Designing a nanobody against a Salinigranum transcriptional regulator

The target is a helix-turn-helix transcriptional regulator from Salinigranum, or possibly one domain of it. Its binding site combines an exposed β-strand with neighbouring loops and helices, offering backbone groups, hydrophobic patches and scattered charges.

Target sequence: MSTLDEYLRLLANVQRRRILQALADGGSVTVHDDDPTRHARLYHVHLPKLAAADLVDWDPVGGVAVPGPAFDDIVPLLDAIDQLSDES

The binder is a 126-residue nanobody, numbered sequentially along its chain rather than by an antibody scheme.

Starting sequence: DVQLVESGGGLVQAGGSLRLSCAASGFTFSDAYMYWGRQAPGKGREWVSGIYPGSDSTAYASSVKGRFTISRDNAKNTLYLQMNNLKPEDTALYYCVKAVRSIGGIIVIGSPSDYWGQGTQVTVSS

A model of the two together, with the target as the first chain:
């Protein structure tokens, strides 16, 4: 699987896109959802998937994510998706 | 209206301790992610420590981990920061901050929309 294909699969999920966009906007994020199932998915599924691709540095003990070493690689794709939303 | 009033700052010698308090009103305190920020002279604002609603799980900046302890008392609507083994580098104006929650459970730390108190000065002499 190519790196682009991997990034596109990661970006096919709205919560992962929101995490990445929030990092682009603010530089660090934490997560909290009042629904325990949605919270567990952010904490134990989405952030770990992004961390495995080096897109975020996720500290589950500290509960804070920052951009990972590969974050800059995904920024053009995020910008392209954002431009499509702005032009609608 | 959201109000955050910090207290407990002061002058202390290196190695000393201080306990900061933040009296909060105007929102459901127990539902909020609360954090302490600080601003050293001539520097930007820095996130220091945060505490989650519900579970009261805590997070710390690496520069303060093991020395500072954040806590909250939901019955008193009060946020605390116990600061031990203080260093001159900890000298700053310390702010109590209420985070504004984002849609989808993602919270940007340091958002311009966050609510900041007036701050309490901590000065650590060598």
């Amino acid at each position: 699987m190519s790196t682009l294909d991997e990034y596109l699969r990661l970006l096919a999920n709205v919560q992962r896109r929101r995490i990445l966009q929030a990092l682009a906007d603010g530089g660090s994020v934490t997560v909290h959802d009042d629904d325990p199932t949605r919270h567990a998915r952010l904490y134990h599924v989405h952030l770990p998937k992004l961390a495995a691709a080096d897109l975020v540095d996720w500290d589950p003990v500290g509960g804070v994510a920052v951009p990972g070493p590969a974050f800059d690689d995904i920024v053009p794709l995020l910008d392209a998706i954002d431009q499509l939303s702005d032009e609608s | 209206d959201v109000q955050l009033v910090e207290s407990g700052g002061g002058l202390v010698q290196a190695g000393g301790s201080l306990r900061l308090s933040c009296a909060a009103s105007g929102f459901t305190f127990s539902d909020a992610y609360m954090y302490w920020g600080r601003q050293a002279p001539g520097k930007g604002r820095e996130w220091v420590s945060g505490i989650y609603p519900g579970s009261d799980s805590t997070a710390y900046a690496s520069s303060v981990k093991g020395r500072f302890t954040i806590s909250r008392d939901n019955a008193k609507n009060t946020l605390y920061l116990q600061m031990n083994n203080l260093k001159p580098e900890d000298t700053a104006l310390y702010y109590c901050v209420k985070a504004v929650r984002s849609i989808g459970g993602i919270i940007v730390i340091g958002s311009p929309s966050d609510y900041w108190g007036q701050g309490t000065q901590v000065t650590v002499s060598s």

Every structure and every effect on binding described here is computed, not measured.

At the start, the nanobody's CDR3 loop runs along the target's strand, with Gly105, Ile107 and Ile109 making backbone hydrogen bonds to target His32, Thr30 and Ser28, respectively. Binder Ile103, Ile106 and Val108 lie against a target helix, binder Tyr33 and Tyr52 meet target Thr30, and framework Trp47 rests on target Val64. Each trial makes substitutions in the reference, the best binder so far, and is judged against it.

1. Is Arg101→Tyr + Ile109→Thr predicted to improve binding, or is it a liability? Result: It is a predicted liability. In CDR3, Arg101 has no steady contact, while Ile109 covers target Val29 and Thr30. Smaller, polar threonine may cover them less well, but the variant cannot be placed reliably, so its contacts are unknown. The reference stays.

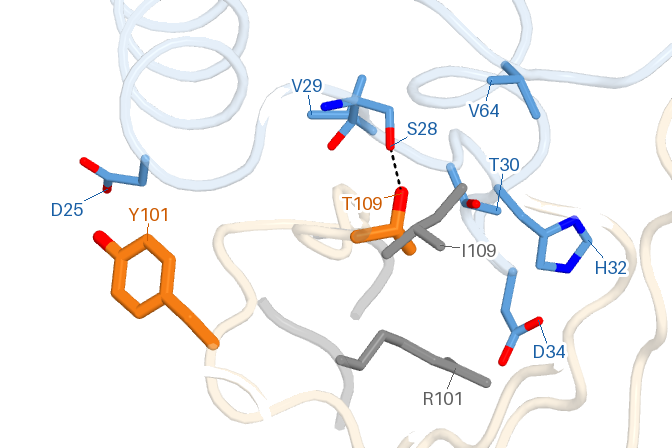
Ile109→Thr + Arg101→Tyr near target Asp25, Ser28, Val29 and Thr30, with old side chains gray, new ones orange and target residues blue. In every panel, a dashed line is a polar contact in that particular model; the text goes by what most predictions agree on, which may be fewer bonds.

2. Does modelled binding survive Tyr52→Thr + Gly104→Ala + Ile106→Leu intact? Result: No, it weakens. In the reference, CDR2's Tyr52 hydrogen-bonds to target Thr30 and rests on His32. Binder Gly104 only grazes the site, and Ile106 fits against target Arg18, Ile19 and Val29. Losing the ring or reshaping that fit could be responsible, but no dependable pose emerges to show which.

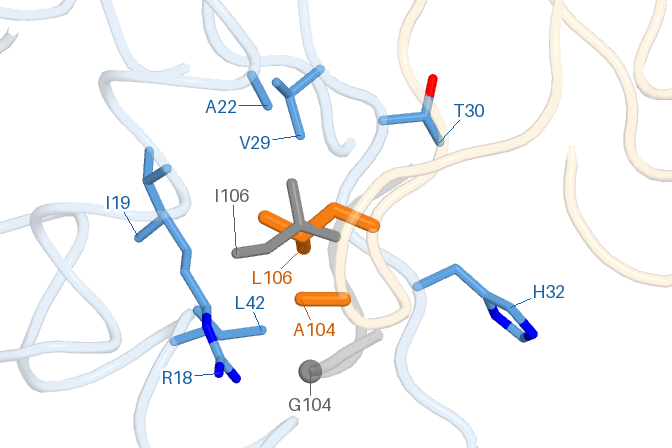
Ile106→Leu + Gly104→Ala near target Arg18, Ile19, Val29 and Leu42.

3. Does Tyr33→Met + Ile106→Tyr + Val108→Glu make a weaker predicted binder? Result: Yes, much weaker. CDR1's Tyr33 normally leans on target Thr30, with binder Ile106 and Val108 against target Ile19 and Ala22. The variant's placement is uncertain, but a bulky ring and a charge plausibly suit this hydrophobic patch poorly.

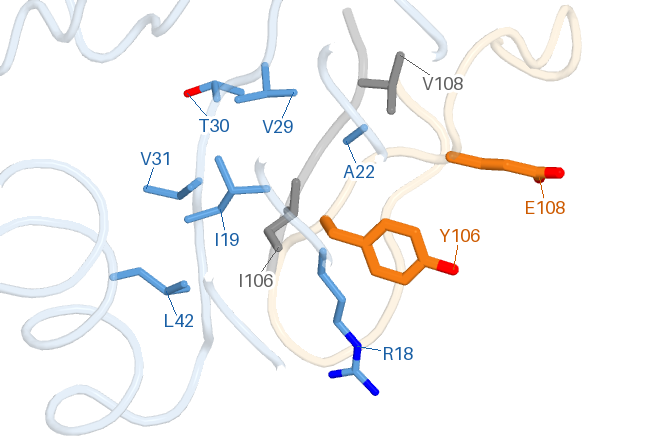
Ile106→Tyr + Val108→Glu near target Ile19, Ala22 and Val29, with the variant laid onto the reference pose.

4. Is Ser57→Val + Ile107→Thr expected to strengthen binding? Result: Yes, predicted binding is stronger. CDR2's Ser57 has no steady partner, whereas valine reaches target His32. Binder Thr107, β-branched like isoleucine and so suited to a strand, keeps both the backbone bond and the packing with target Thr30. The added contact may explain the gain, though neither substitution is tested alone. This becomes the reference.

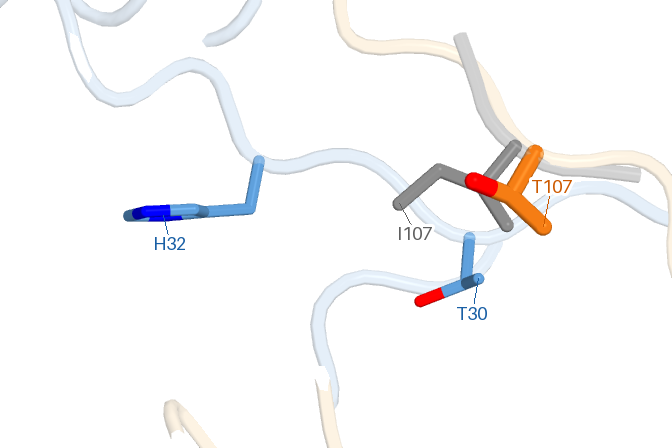
Ile107→Thr beside target Thr30 and His32.

5. How does predicted affinity change with Ala59→Arg + Arg101→Lys + Ile103→Asp? Result: It falls sharply. In the current reference, binder Arg101 forms a salt bridge with target Asp25, Ile103 lies against target Arg18, and CDR2's Ala59 skims target Thr30 and Gly62. Lysine keeps the charge but may not reproduce arginine's reach. Without a trustworthy pose, the cause remains open.

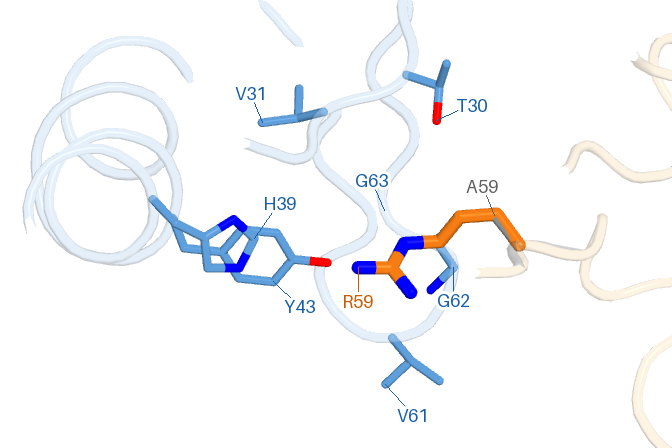
Ala59→Arg near target Thr30, Val31 and Tyr43, with the variant laid onto the reference pose.

6. Should Tyr52→Asn + Gly105→Tyr + Thr107→Gln be considered a predicted gain-of-binding variant? Result: No, it is predicted to lose heavily. Binder Tyr52 spans target Thr30 to His32, while Gly105 and Thr107 pair with that stretch's backbone. The variant has no reliable placement. Removing one ring and crowding another into the strand pairing may disrupt both sets of contacts.

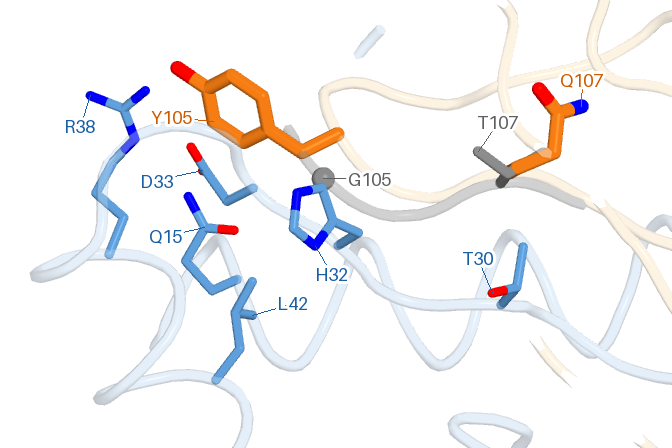
Gly105→Tyr + Thr107→Gln near target Thr30, His32 and Asp33.

7. Does Tyr52→Phe + Ile103→Asp help predicted binding, or is it a liability? Result: It is a large predicted liability. Phenylalanine lacks the hydroxyl with which binder Tyr52 bonds to target Thr30 and the backbone of Val31 and His32. Aspartate replaces a hydrophobic neighbour of target Arg18 with a charge. No convincing pose is found, so neither change can be singled out.

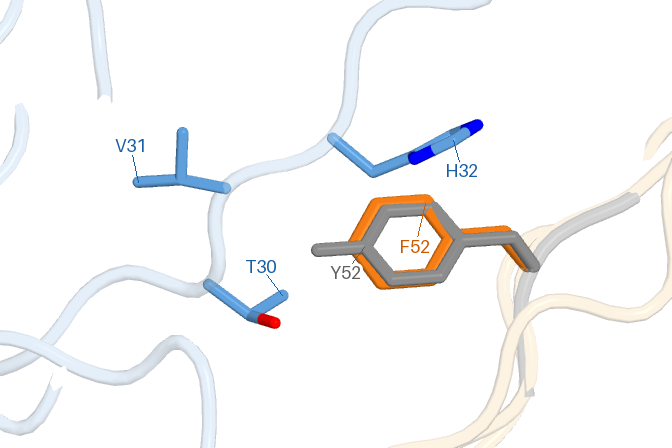
Tyr52→Phe beside target Thr30, Val31 and His32, with the variant laid onto the reference pose.

8. Does modelled binding survive Tyr33→Phe + Ile103→Asp + Gly105→Ala intact? Result: Yes, and it improves. Binder Phe33 keeps the ring contact with target Thr30. Binder Asp103 turns simple packing on target Arg18 into a salt bridge, and Ala105 retains the backbone bond to target His32 while also touching Asp33. Asp103 appears in trials 5 and 7 too, so its value seems to depend on the accompanying changes. This becomes the reference.

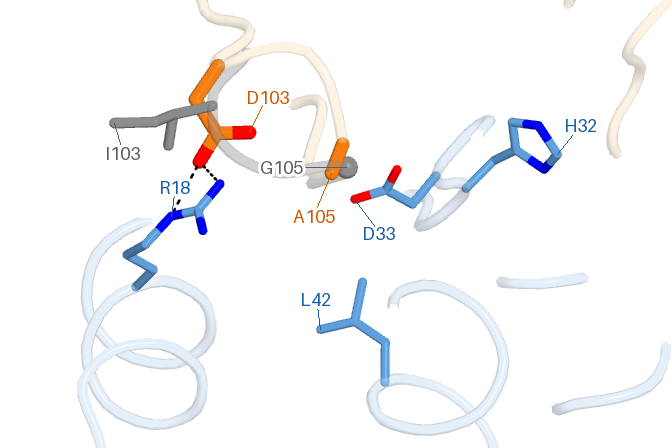
Gly105→Ala + Ile103→Asp near target Arg18, His32 and Asp33.

9. Does Ile109→Trp + Gly110→Ser + Ser111→Asp make a weaker predicted binder? Result: Yes, far weaker. Binder Ile109 anchors one end of the strand pairing, at target Ser28 to Thr30, while positions 110 and 111 merely brush target Gly26. Tryptophan may be too large, and the new aspartate may repel target Asp25, but the pose is too uncertain to tell.

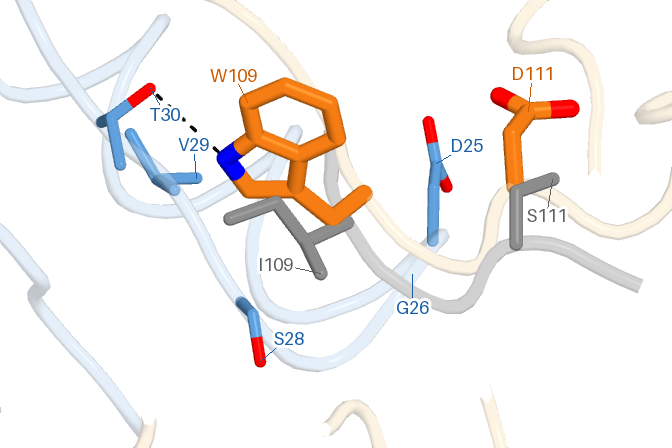
Ile109→Trp + Ser111→Asp near target Asp25, Gly26, Ser28 and Val29.

10. Is Asp103→Glu + Ala105→Gly + Gly110→Asp expected to strengthen binding? Result: Yes, predicted binding improves. The altered residues offer little explanation: Glu103 only grazes target Arg18, losing the salt bridge; Gly105 keeps its backbone bond but gives up target Asp33; and Asp110 skims target Ser28 instead of Gly26. However, binder Ile106 leaves target Arg18 and gains Val31 and Leu42, a more hydrophobic setting that may account for the benefit. This becomes the reference.

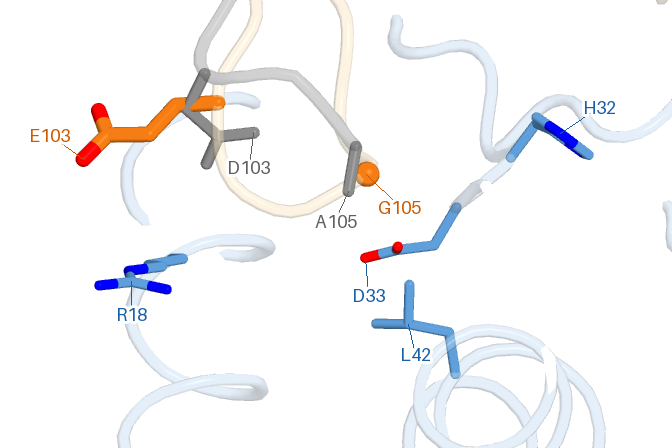
Ala105→Gly + Asp103→Glu near target Arg18, His32 and Asp33.

11. How does predicted affinity change with Tyr52→Phe + Ala59→Arg + Asp110→Leu? Result: It rises. Binder Phe52 gives up tyrosine's hydrogen bonds but lies against target Thr30 and His32. Arg59 reaches much farther than alanine, bonding to target Tyr43 and the backbone of Val31. Binder Ser55 gains a hydrogen bond to target Asp34, while Leu110 stays peripheral. The new bonds may offset the lost hydroxyl. Since Arg59 and Phe52 each occur in an earlier, weaker variant, context apparently matters. This becomes the reference.

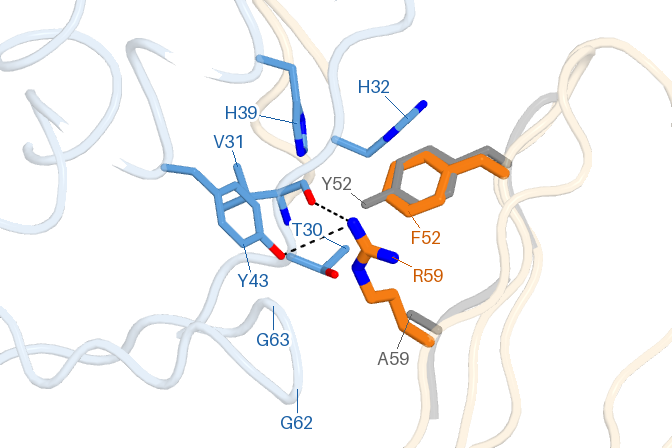
Tyr52→Phe + Ala59→Arg near target Thr30, Val31, His32 and Tyr43.

12. Should Phe52→Ile + Thr58→Ala + Val108→Ser be considered a predicted gain-of-binding variant? Result: No, the predicted loss is large. Binder Ile52 loses the ring's contacts, and position 58 has no steady partner either way. The binder shifts, with Ser108 bonding to target His32 and Asp33, away from valine's place on Ala22 and Gly26. Binder Trp47, Ile106 and Thr107 also lose packing, suggesting that the ring, the valine or both help hold the pose.

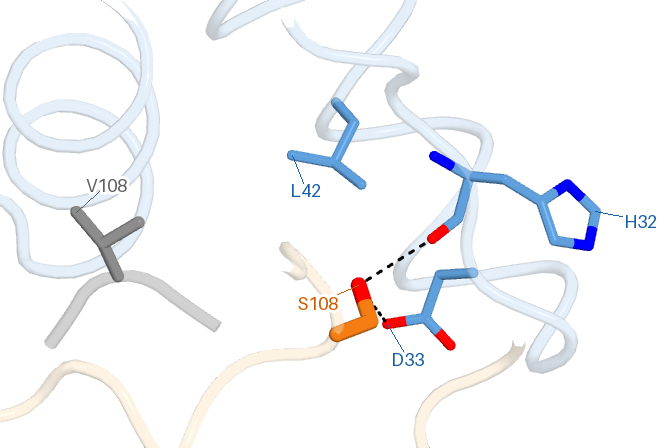
Val108→Ser near target His32, Asp33 and Leu42, with the old binder laid onto the new pose.

13. Does Ser55→Thr + Arg59→Val + Thr107→Asn help predicted binding, or is it a liability? Result: It is a predicted liability. Binder Thr55 preserves the bond to target Asp34, and Asn107 even adds one to the backbone of target Thr30. But Val59 cannot make arginine's hydrogen bonds, and binder Ile106 slips off target Val31. These losses probably outweigh the extra bond.

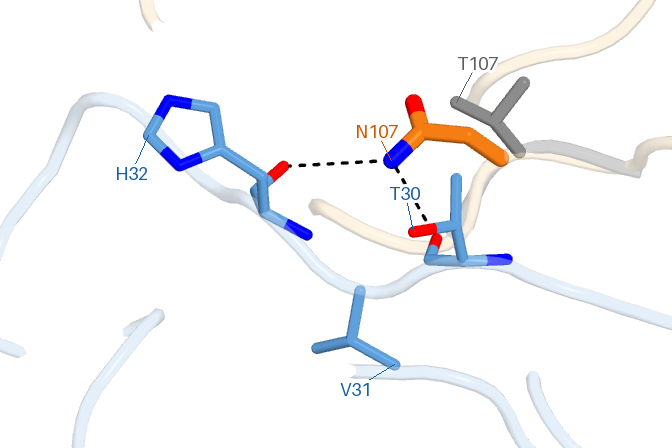
Thr107→Asn beside target Thr30, Val31 and His32.

14. Does modelled binding survive Arg59→Trp + Gly104→Pro intact? Result: No, it weakens greatly. Binder Trp59 rests on target His32 instead of bonding to Val31 and Tyr43, so bulk seems a poor replacement for arginine's polar tip. Pro104, like glycine, makes little contact, but may constrain CDR3: binder Ile106 trades target Val31 for Arg18.

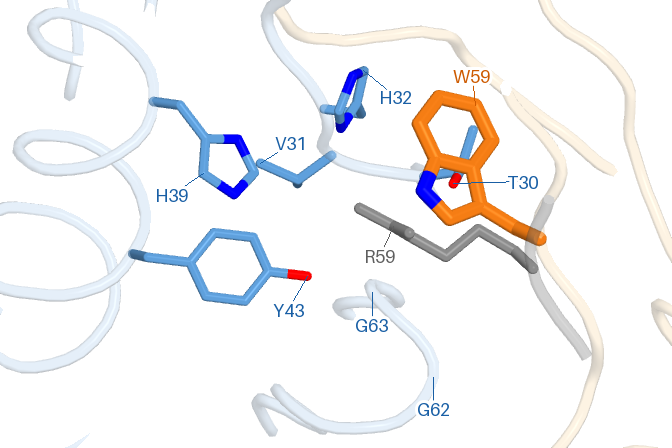
Arg59→Trp near target Val31, His32 and Tyr43.

15. Does Phe33→Gly + Arg101→Tyr + Ile109→Thr make a weaker predicted binder? Result: Yes, much weaker. Gly33 loses contact with target Thr30, and Tyr101 forfeits the salt bridge to target Asp25. Thr109 adds a hydrogen bond to target Ser28 but no longer covers Val29 or Val64. Binder Arg59, Thr107 and Val108 each lose a contact too. As trial 1 suggests, the paired changes at 101 and 109 suit this site poorly.

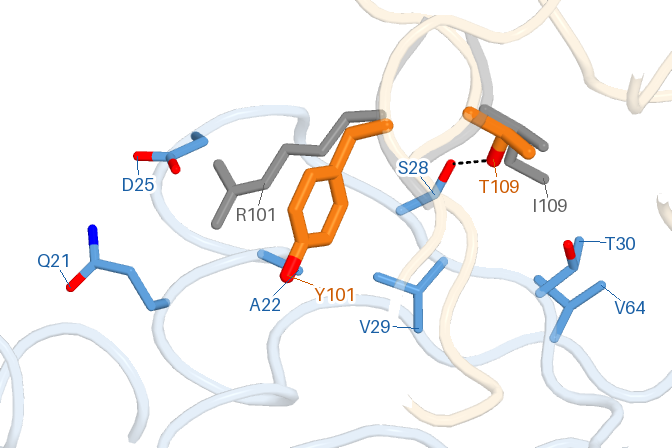
Ile109→Thr + Arg101→Tyr near target Asp25, Ser28, Val29 and Val64.

16. Is Arg59→Pro + Gly104→Val + Val108→His expected to strengthen binding? Result: No, predicted binding is far weaker. Pro59 loses both of arginine's hydrogen bonds, Val104 remains marginal, and His108 keeps target Ala22 but not Gly26. Binder Ser55, Glu103 and Ile106 also lose their links to target Asp34, Arg18 and Val31, respectively, including a salt bridge that Glu103 makes in this reference. The damage appears to spread across both loops.

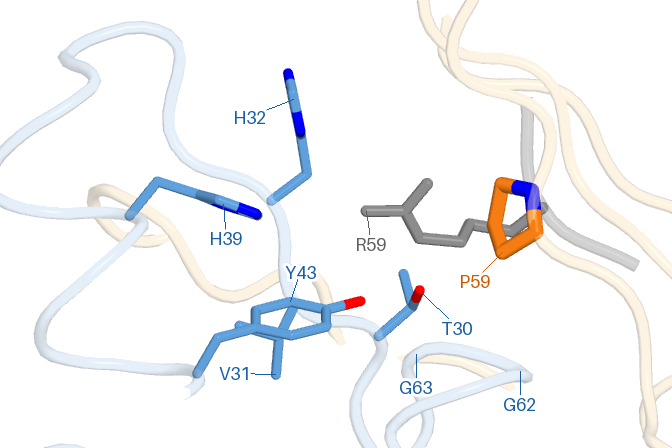
Arg59→Pro near target Thr30, Val31, Tyr43 and Gly62.

17. How does predicted affinity change with Arg101→Trp + Thr107→Ala? Result: It drops steeply. Trp101 touches target Ala22 but cannot replace the salt bridge to Asp25. Ala107 retains the backbone bond to target Thr30 without packing on it. Binder Ile109 also loses target Thr30, and Ile106 trades target Val31 for Arg18. Backbone pairing alone seems insufficient.

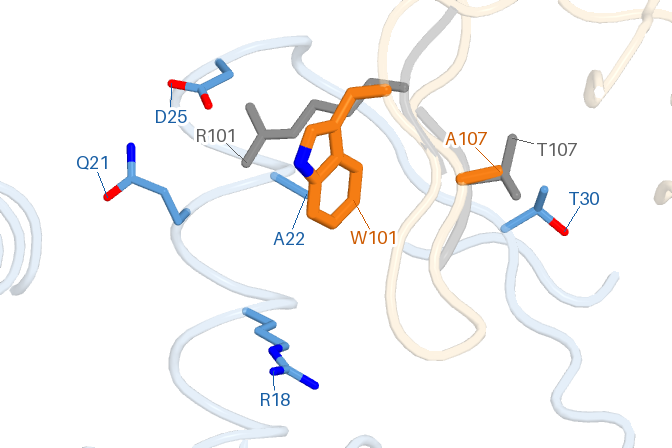
Thr107→Ala + Arg101→Trp near target Ala22, Asp25 and Thr30.

The best design overall comes from trial 11. It has a confidently modelled interface and is predicted to bind far better than the start, carrying Tyr33→Phe + Tyr52→Phe + Ser57→Val + Ala59→Arg + Ile103→Glu + Ile107→Thr + Gly110→Leu.

Final sequence: DVQLVESGGGLVQAGGSLRLSCAASGFTFSDAFMYWGRQAPGKGREWVSGIFPGSDVTRYASSVKGRFTISRDNAKNTLYLQMNNLKPEDTALYYCVKAVRSEGGITVILSPSDYWGQGTQVTVSS

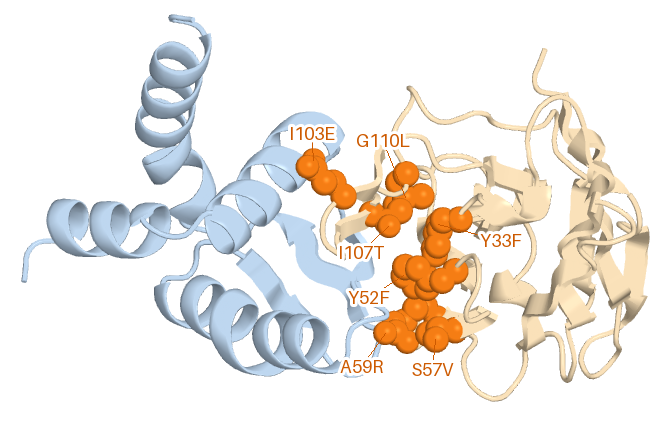
The final complex, with the target pale blue, the binder pale orange and side chains that differ from the start as orange spheres.

What does this target want from a binder? Because substitutions always come in groups, preferences at single positions are inferences. The predictions favor a CDR3 strand paired with target His32, Thr30 and Ser28 through a small residue at binder position 105, threonine at 107 and isoleucine at 109. Between these, they favor branched hydrophobic side chains: Ile106 against target Ile19, Val29, Val31 and Leu42, and Val108 against target Ala22 and Gly26.

Around that core, they favor aromatic rings at binder positions 33 and 52 over target Thr30, Val57 on target His32, and Trp47 on target Val64. The preferred polar partners are Arg59 for target Val31 and Tyr43, Arg101 for target Asp25, an acid at 103 for target Arg18, and a small hydroxyl side chain at 55 for target Asp34.

The predictions disfavor removing either ring, replacing either arginine once it is engaged, or putting bulky or polar residues at binder positions 106, 108 and 109. Glycine is the safest choice at 104. An added hydrogen bond is not expected to pay off when established contacts are lost with it.